The target is a Pseudomonadota protein containing an IS110-like transposase N-terminal domain.

Target sequence: MYRTKVGVDLAKNIIQVCTLHGKKVTSNVGMSTVEFSLWLAKSKPVTVAFEACSTSNYWYQQAIKAGHDARLISAKLVKAVRQNQKTDKNDALAIAQTLFLPEVSFINGKNIEQQQLQSIQRLRELAIKSQNASQKQIVSLLLELNIRLPNT

Starting sequence of the 90-residue minibinder: GPARRARAERVSERLERQIIDGIIDVAAAIRKVGGDQAKREQIARDFASSPQKQAIQDTFNELKAVTGSNADPRDFERKLMSAIREVVDS

Backbone model:
Amino acid sequence: MYRTKVGVDLAKNIIQVCTLHGKKVTSNVGMSTVEFSLWLAKSKPVTVAFEACSTSNYWYQQAIKAGHDARLISAKLVKAVRQNQKTDKNDALAIAQTLFLPEVSFINGKNIEQQQLQSIQRLRELAIKSQNASQKQIVSLLLELNIRLPNT
Amino acid sequence: GPARRARAERVSERLERQIIDGIIDVAAAIRKVGGDQAKREQIARDFASSPQKQAIQDTFNELKAVTGSNADPRDFERKLMSAIREVVDS
């Protein structure tokens, strides 16, 4: 593990990124998906933890590809560590804090069968939400890129 | 209708994933060459002319067509390449 430890909470509308250097919280900020991808791309190697869920396997693989020490943490373990109210910031902190626990089984990713099941569940969720989401997603993506890109 | 919204959703998700994949693929290439500026610049040029970058542009244009958006494809390309530049310069 690296001395810099990062907990990432994949909330509905925001990626919350909590950074610990040693045991001190040095930042706990929300990011868009593109902002987080740039953060992974530009950061020196760190240990990055995600709570295992339907969307975390993708980001786990992206973090590995970018050269980080990525970990998947069970929701049960994260709940056991969380001592404060359930907020995005507190959830990201709890995820980072699991990296100090004695060696426990970390999830290394999902097999193909689990990915297929979660893809079906994701399609069901998207069908429920899709009536007004698609134009908002286009605007959100363009805004994310615009926020990240300096004027030239 | 519902079919057009479902298609727009799928295309939007694909575009987001393609952008993220492109950023992270460039980052992986940059990490392998380290501080060699000439090789870093070559990675930027290779991405700019790559099938991967073209696929991102094509998916953006598909999304634009499905939604009837007036977003400018050239502005999108500039923003994409600026993000790639940030990775190359990191």

The site is a largely helical surface spanning the target's Thr33 to Lys42 and Tyr58 to Gly67, met by the binder's first and fourth helices. The starting design also touches a second target stretch, from Gln131 to Asn146. All structures and outcomes here are inferred from computer predictions, not measured. Each candidate is made from the best design so far, called the working design, and compared with it.

## Candidate 1

The binder's Asp21, in the first helix, hydrogen-bonds to the target's Tyr58. With glutamine in place of Asp21, is the binder predicted to attach better?

No, it is predicted to attach far less well, and Asp21 stays. No reliable bound arrangement emerges. Glutamine can also form hydrogen bonds, but its longer, neutral side chain may suit this spot poorly.

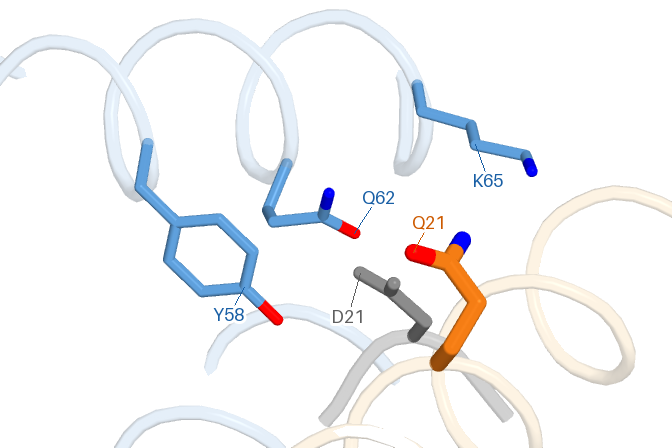
Glutamine (orange) in place of the binder's Asp21 (gray), with the target's Tyr58, Gln62 and Lys65 in blue. These views use one predicted model apiece and draw its polar contacts as dashes; a bond that most other predictions lack is treated as absent in the text.

## Candidate 2

Ile19, in the binder's first helix, only grazes the target's Val34, Leu141 and Leu145. Does tyrosine in place of Ile19 make the modelled binder stickier?

Yes, it is predicted to be stickier, and this becomes the working design. Tyr19 rests against target Val34 and the binder shifts. Its Arg31 gains a hydrogen bond to the backbone of target Ala66 and its Leu63 meets target Leu142, while its Ile23 and Lys79 leave target Ser37 and Asn146, respectively. The gain may owe as much to this resettling as to the ring itself.

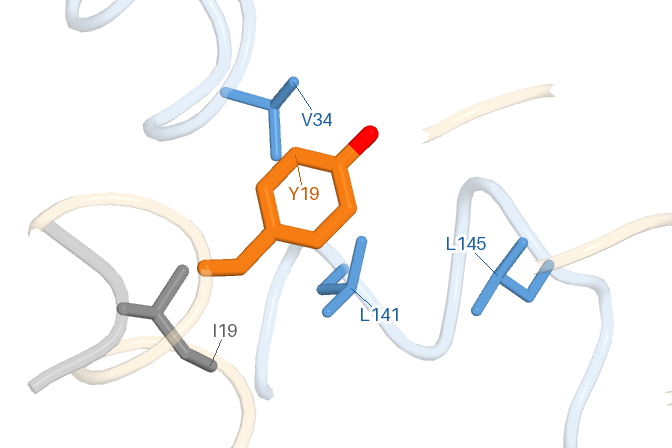
Tyrosine in place of Ile19, with target Val34, Leu141 and Leu145.

## Candidate 3

Along the binder's first helix, Arg5 and Ala8 brush target Pro150 and Leu149, respectively, Ala28 lies against target Lys65, and Arg31 holds target Ala66 and Gly67. Does putting alanine in place of Arg5 and Arg31, leucine in place of Ala8 and glycine in place of Ala28 undermine the working design?

Yes, predicted binding falls sharply, and the changes are dropped. The binder cannot be placed with confidence. Losing Arg31's hydrogen bond or loosening the helix with glycine could contribute, but the effects cannot be separated.

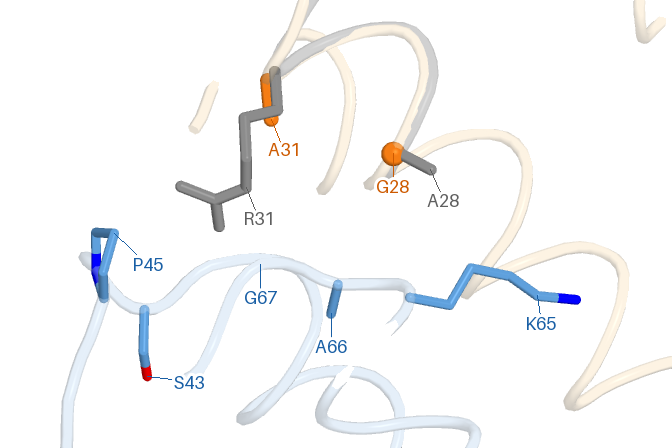
Alanine in place of Arg31 and glycine in place of Ala28, overlaid on the earlier pose with target Lys65, Ala66 and Gly67.

## Candidate 4

The binder's Glu13, in the first helix, has no lasting contact with the target. Can you tell whether histidine in place of Glu13 affects binding?

It seems to: predicted binding weakens greatly, leaving no dependable pose, so Glu13 remains. The contacts do not explain this loss.

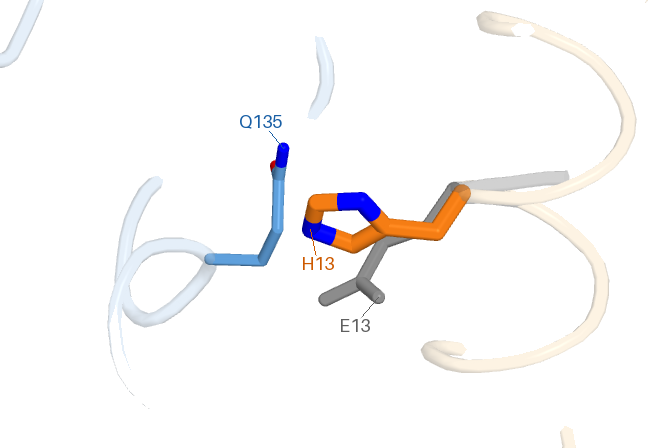
Histidine in place of Glu13, overlaid on the earlier pose with target Gln135.

## Candidate 5

One turn along, the binder's Glu16 lies against target Thr33 and hydrogen-bonds to it. Is predicted binding lower or higher with threonine in place of Glu16?

It comes out much lower, and the change is set aside. The binder's position becomes uncertain. Threonine lacks glutamate's charge and may be too short to reach the same partner.

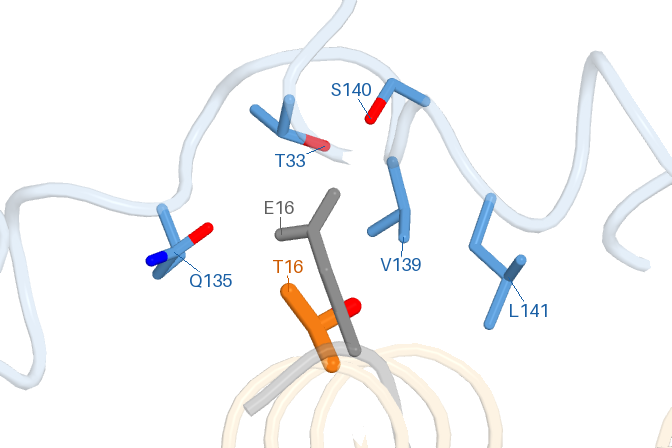
Threonine in place of Glu16, overlaid on the earlier pose with target Thr33, Ser140 and Leu141.

## Candidate 6

In the binder's first helix, Leu15 has no regular partner, Arg17 leans on target Tyr58, and Arg31 meets target Ala66 and Gly67. Its third-helix Phe60 touches target Ile147. Would you expect asparagine in place of Leu15, isoleucine in place of Arg17, proline in place of Arg31 and leucine in place of Phe60 to help engagement?

No, they are expected to hinder it severely, and none is kept. No convincing complex forms in the model. Proline disrupts helices and is a plausible culprit, though only one of four.

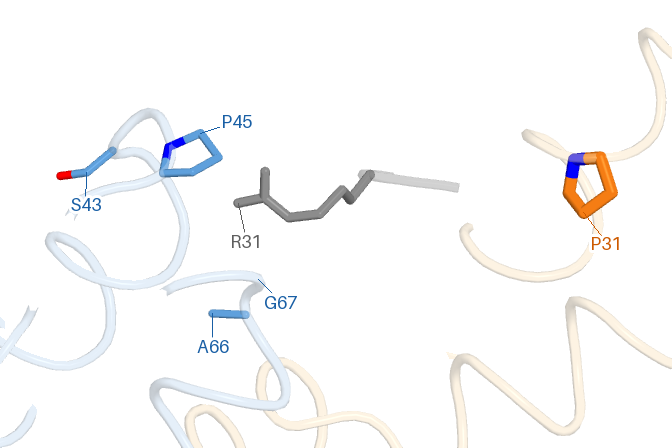
Proline in place of Arg31, overlaid on the earlier pose with target Ala66 and Gly67.

## Candidate 7

The binder's first-helix Arg5 skims target Pro150, while its Glu9 has no steady partner. In its fourth helix, Phe76 touches target Leu145 and Glu86 forms a salt bridge with target Lys42. With tyrosine in place of Arg5, glutamine in place of Glu9, isoleucine in place of Phe76 and lysine in place of Glu86, should it attach better?

No, predicted attachment is far poorer, and the working design stands. The pose is unresolved. Lys86 would turn an attraction to target Lys42 into a repulsion, which may be part of the cost.

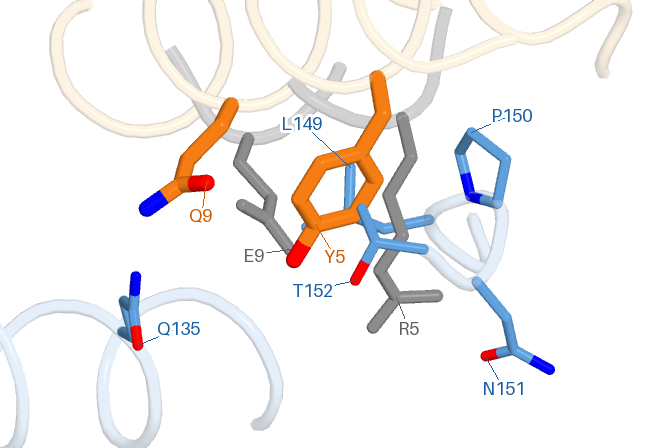
Tyrosine in place of Arg5 and glutamine in place of Glu9, with target Gln135, Leu149 and Pro150.

## Candidate 8

Ala8, early in the binder's first helix, just reaches target Leu149. Does tyrosine in place of Ala8 make the modelled binder stickier?

No, it is predicted to be far less sticky, so Ala8 stays. Tyr8 hydrogen-bonds to the backbone of target Arg148 and lies against target Leu149 and Pro150, but the binder sits differently. The bulky ring may win local contacts at the expense of the overall fit.

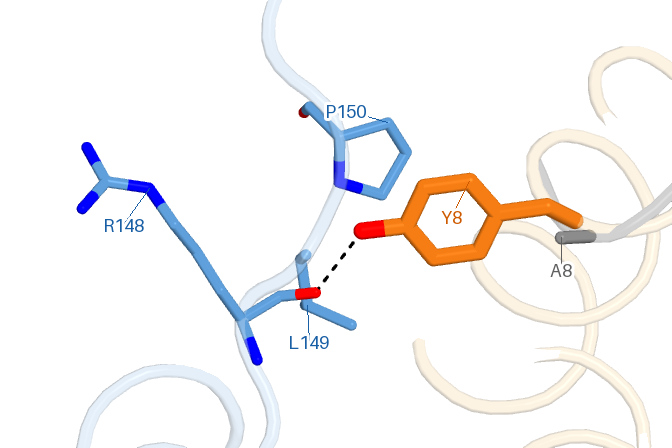
Tyrosine in place of Ala8, with the old binder overlaid on the new pose and target Arg148, Leu149 and Pro150.

## Candidate 9

The binder's Arg17 touches target Tyr58, its Ile20 nestles among target Ser37, Tyr58 and Trp59, and its Ala27 meets target Ala41. From the fourth helix, its Glu86 pairs with target Lys42. Does putting threonine in place of Arg17 and Ile20, valine in place of Ala27 and methionine in place of Glu86 undermine the working design?

Yes, predicted binding suffers greatly, and all four are discarded. There is no trustworthy pose to inspect. Crowding at position 27, added polarity beside the target's aromatic rings and the missing salt bridge are all possible causes.

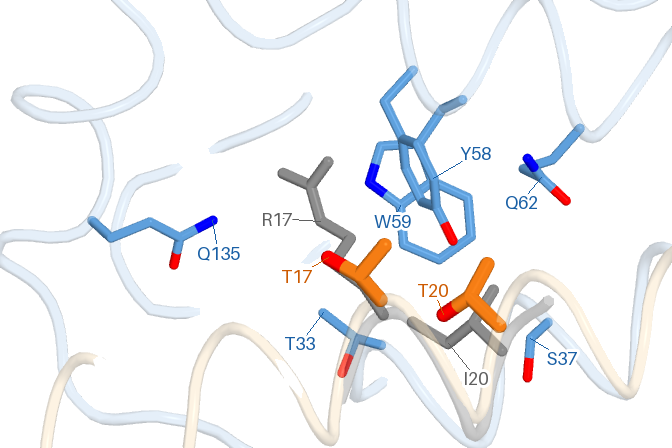
Threonine in place of Ile20 and Arg17, overlaid on the earlier pose with target Ser37, Tyr58 and Trp59.

## Candidate 10

The binder's first-helix Glu13 has no consistent target partner. Can you tell whether arginine in place of Glu13 affects binding?

It seems to: modelled binding is much weaker, with no clear pose, and Glu13 is retained. As with histidine, the contacts offer no explanation. Both changes remove a negative charge, which might matter within this arginine-rich helix.

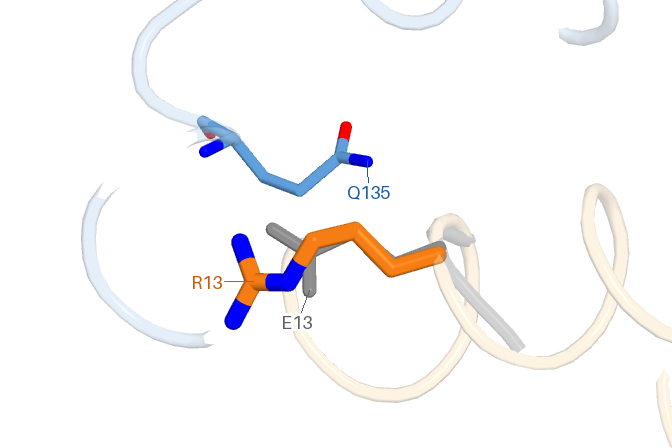
Arginine in place of Glu13, overlaid on the earlier pose with target Gln135.

## Candidate 11

Arg4, near the start of the binder's first helix, makes no sustained target contact. Is predicted binding lower or higher with glutamate in place of Arg4?

It is computed to be far lower, so Arg4 stays. The binder finds no definite placement. The charge is reversed, but no direct contact accounts for the result.

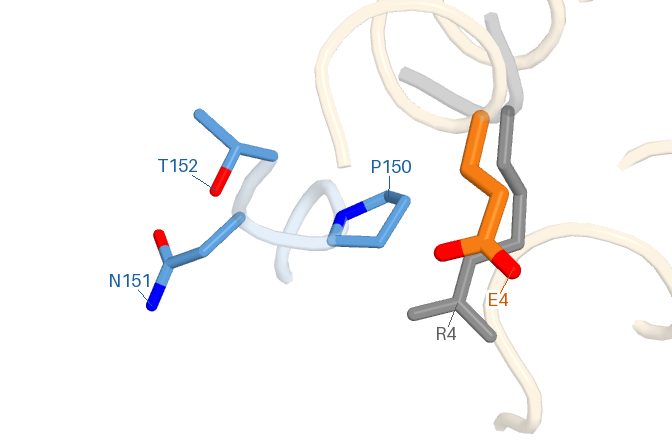
Glutamate in place of Arg4, overlaid on the earlier pose with target Pro150, Asn151 and Thr152.

## Candidate 12

The binder's Arg5 grazes target Pro150, and its Glu13 lacks a steady partner. In its fourth helix, Ala83 brushes target Leu38 and Val87 rests on target Ala41. Would you expect tryptophan in place of Arg5, Ala83 and Val87, with serine in place of Glu13, to help engagement?

No, predicted engagement is much poorer, and nothing carries forward. The docking is uncertain. Tryptophans may overfill the space between helices, although replacing Glu13 has already been costly on its own.

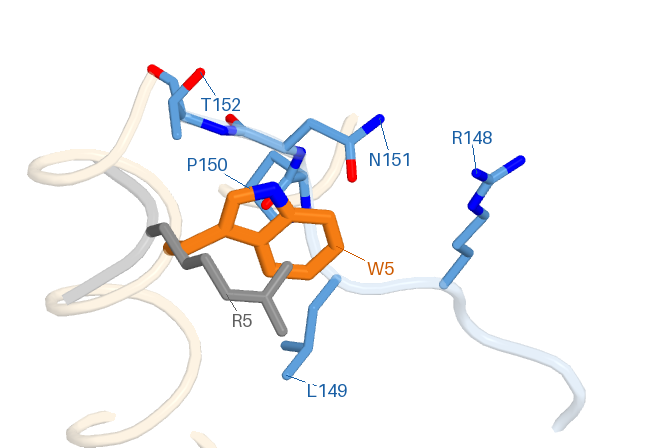
Tryptophan in place of Arg5, overlaid on the earlier pose with target Arg148 through Thr152.

## Candidate 13

In the binder's first helix, Pro2 and Glu13 have no regular partners and Tyr19 touches target Val34. Its fourth-helix Lys79 meets target Leu145 and hydrogen-bonds to the backbone of target Glu144. With lysine in place of Pro2, arginine in place of Glu13, isoleucine in place of Tyr19 and methionine in place of Lys79, should it attach better?

No, it is predicted to attach less well, and the set is dropped. Ile19 still touches target Val34, and the binder's Ile20 and Ile23 gain target Thr33 and Ser37, respectively. However, Met79 holds nothing steadily and binder Arg31 loses its hydrogen bond, which may outweigh those gains. Why the set costs less than Arg13 alone is unclear.

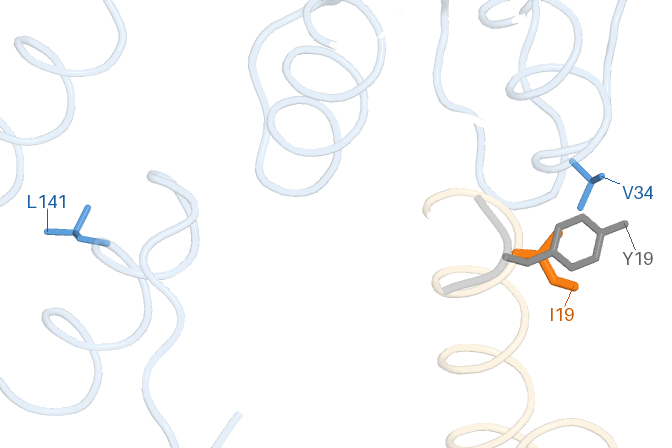
Isoleucine in place of Tyr19, with target Val34 and Leu141.

## Candidate 14

The binder's first-helix Asp21 hydrogen-bonds to target Tyr58. Does glycine in place of Asp21 make the modelled binder stickier?

No, it is predicted to be much less sticky, without a settled pose, and Asp21 stays. Glycine removes the bonding side chain and may loosen the helix. Together with the glutamine result, this suggests a preference for a short, acidic residue.

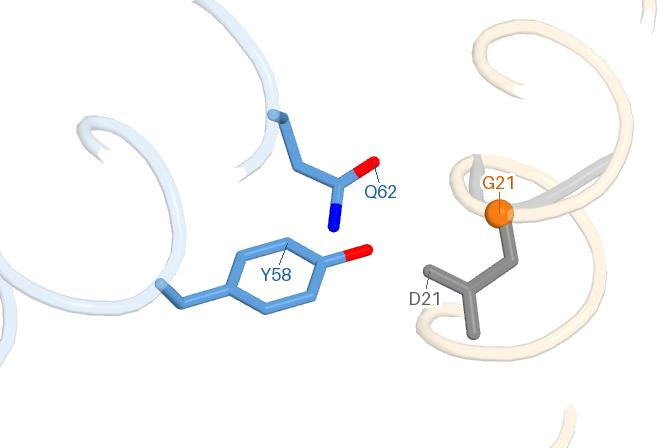
Glycine in place of Asp21, overlaid on the earlier pose with target Tyr58 and Gln62.

## Candidate 15

In the binder's first helix, Arg4 has no lasting partner, Arg5 skims target Pro150, Arg17 lies on target Tyr58 and Ala28 meets target Lys65. Does putting glutamate in place of Arg4, tyrosine in place of Arg5, lysine in place of Arg17 and valine in place of Ala28 undermine the working design?

Yes, predicted binding drops steeply, and none is adopted. Lys17 keeps target Tyr58, adding a backbone hydrogen bond, and Val28 keeps target Lys65. The binder's Asp21 gains a hydrogen bond to target Gln62 and its Glu86 reaches target Leu38, while its Arg31 leaves target Gly67. These contacts hardly explain the loss, but Glu4, damaging alone, is a reasonable suspect.

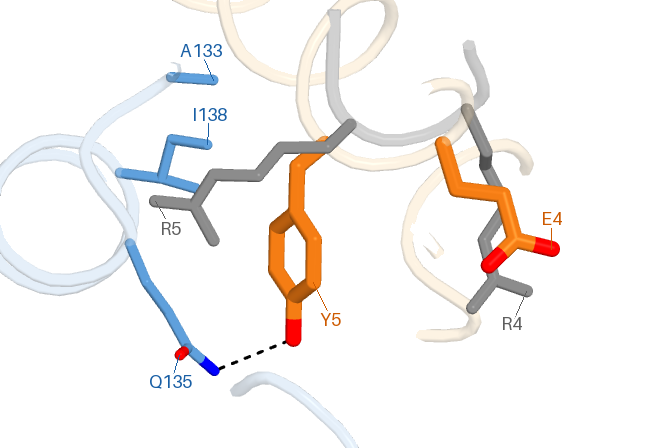
Tyrosine in place of Arg5 and glutamate in place of Arg4, with the old binder overlaid on the new pose and target Ala133, Gln135 and Ile138.

## Candidate 16

The binder's first-helix Arg5 makes only glancing contact with target Pro150. Can you tell whether valine in place of Arg5 affects binding?

It seems to: predicted binding improves, and this becomes the working design. Val5 merely brushes target Gln135, so contacts explain little. Removing one positive charge from a cluster of arginines may help.

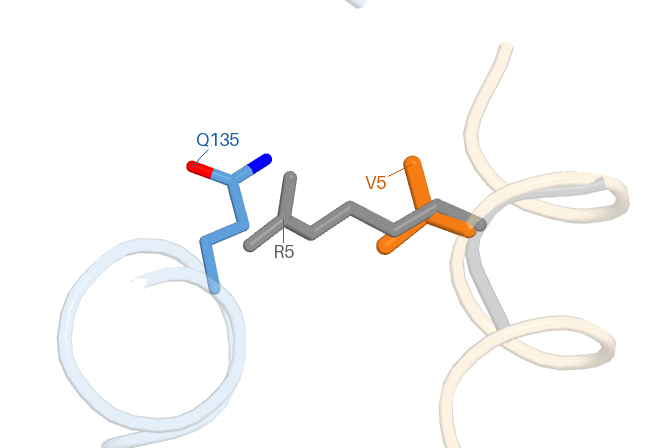
Valine in place of Arg5, with the old binder overlaid on the new pose and target Gln135.

## Candidate 17

The binder's Val5 brushes target Gln135, its Tyr19 now touches target Val34 and Leu145, and its Ile20 sits against target Ser37, Tyr58 and Trp59. Its second-helix Ala38 has no steady contact. Is predicted binding lower or higher with glutamate in place of Val5 and Ala38, isoleucine in place of Tyr19 and alanine in place of Ile20?

It comes out higher, and all four changes enter the working design. Ile19 keeps target Val34, Ala20 keeps target Tyr58 and Trp59, and neither new glutamate finds a regular partner. The binder's Glu16 lets go of target Thr33, so that hydrogen bond appears dispensable here, and its Ile24 leaves target Ala66. Alanine may fit the aromatic pair more comfortably, but no single change can take the credit.

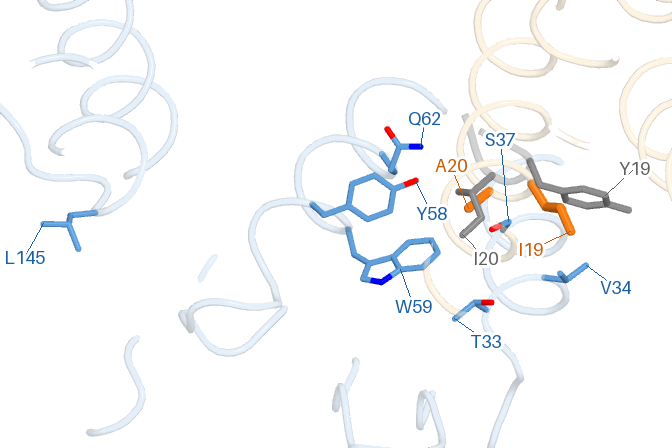
Alanine in place of Ile20 and isoleucine in place of Tyr19, with target Val34, Ser37, Tyr58 and Trp59.

## Candidate 18

Asn70 lies in a binder loop with no persistent target contact. Would you expect aspartate in place of Asn70 to help engagement?

No, predicted engagement seems unaffected, and Asn70 stays. Asp70 also has no steady partner, and a similarly sized side chain away from the interface probably disturbs little.

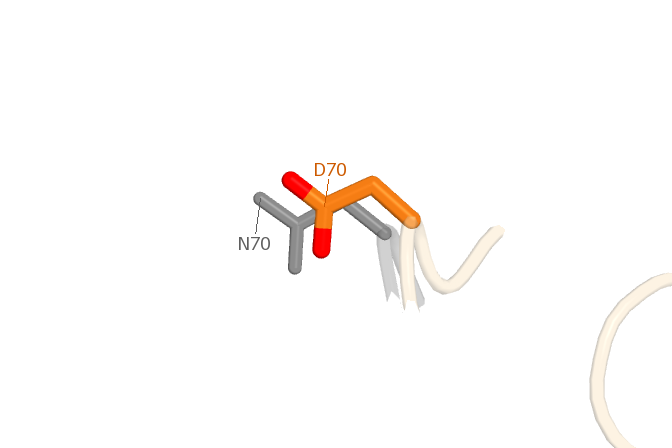
Aspartate in place of Asn70, with no target residue near enough to draw.

## What the predictions favor

The best design is candidate 17, predicted to bind far better than the start and with a confidently modelled interface. Its net changes are glutamate in place of Arg5 and Ala38, and alanine in place of Ile20.

Final sequence: GPAREARAERVSERLERQIADGIIDVAAAIRKVGGDQEKREQIARDFASSPQKQAIQDTFNELKAVTGSNADPRDFERKLMSAIREVVDS

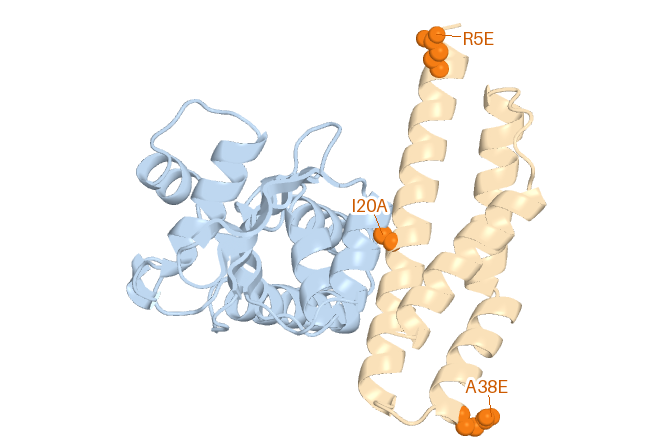
The final complex, with the target pale blue, the binder pale orange and side chains that differ from the start as orange spheres.

The predictions favor a binder that lays two helices across the target's helical site, with no steady hold needed on the second stretch. In the first helix, nonpolar side chains carry the packing: Ile19 on target Val34, a small Ala20 on target Tyr58 and Trp59, Ile23 on target Ser37 and Leu38, Ile24 among target Ser37, Leu40, Gln62 and Lys65, and Ala27 on target Ala41. The binder's fourth helix adds Ala83 and Val87 against target Leu38 and Ala41.

Polar residues frame this patch. The best supported is the binder's Asp21, whose short acidic side chain hydrogen-bonds to target Tyr58. The binder's Asp25 and Glu86 form salt bridges with target Lys65 and Lys42, its Arg17 lies on target Tyr58, and its Arg31 covers target Ala66 and Gly67, though none of these four is tested alone.

On the binder, the predictions argue against replacing Asp21, putting a bulky ring at position 8 or shortening Glu16 to threonine. Less directly, they discourage proline in the first helix and tryptophans at positions 83 and 87. They also favor keeping Arg4 and Glu13, which appear to matter despite having no steady contact with the target.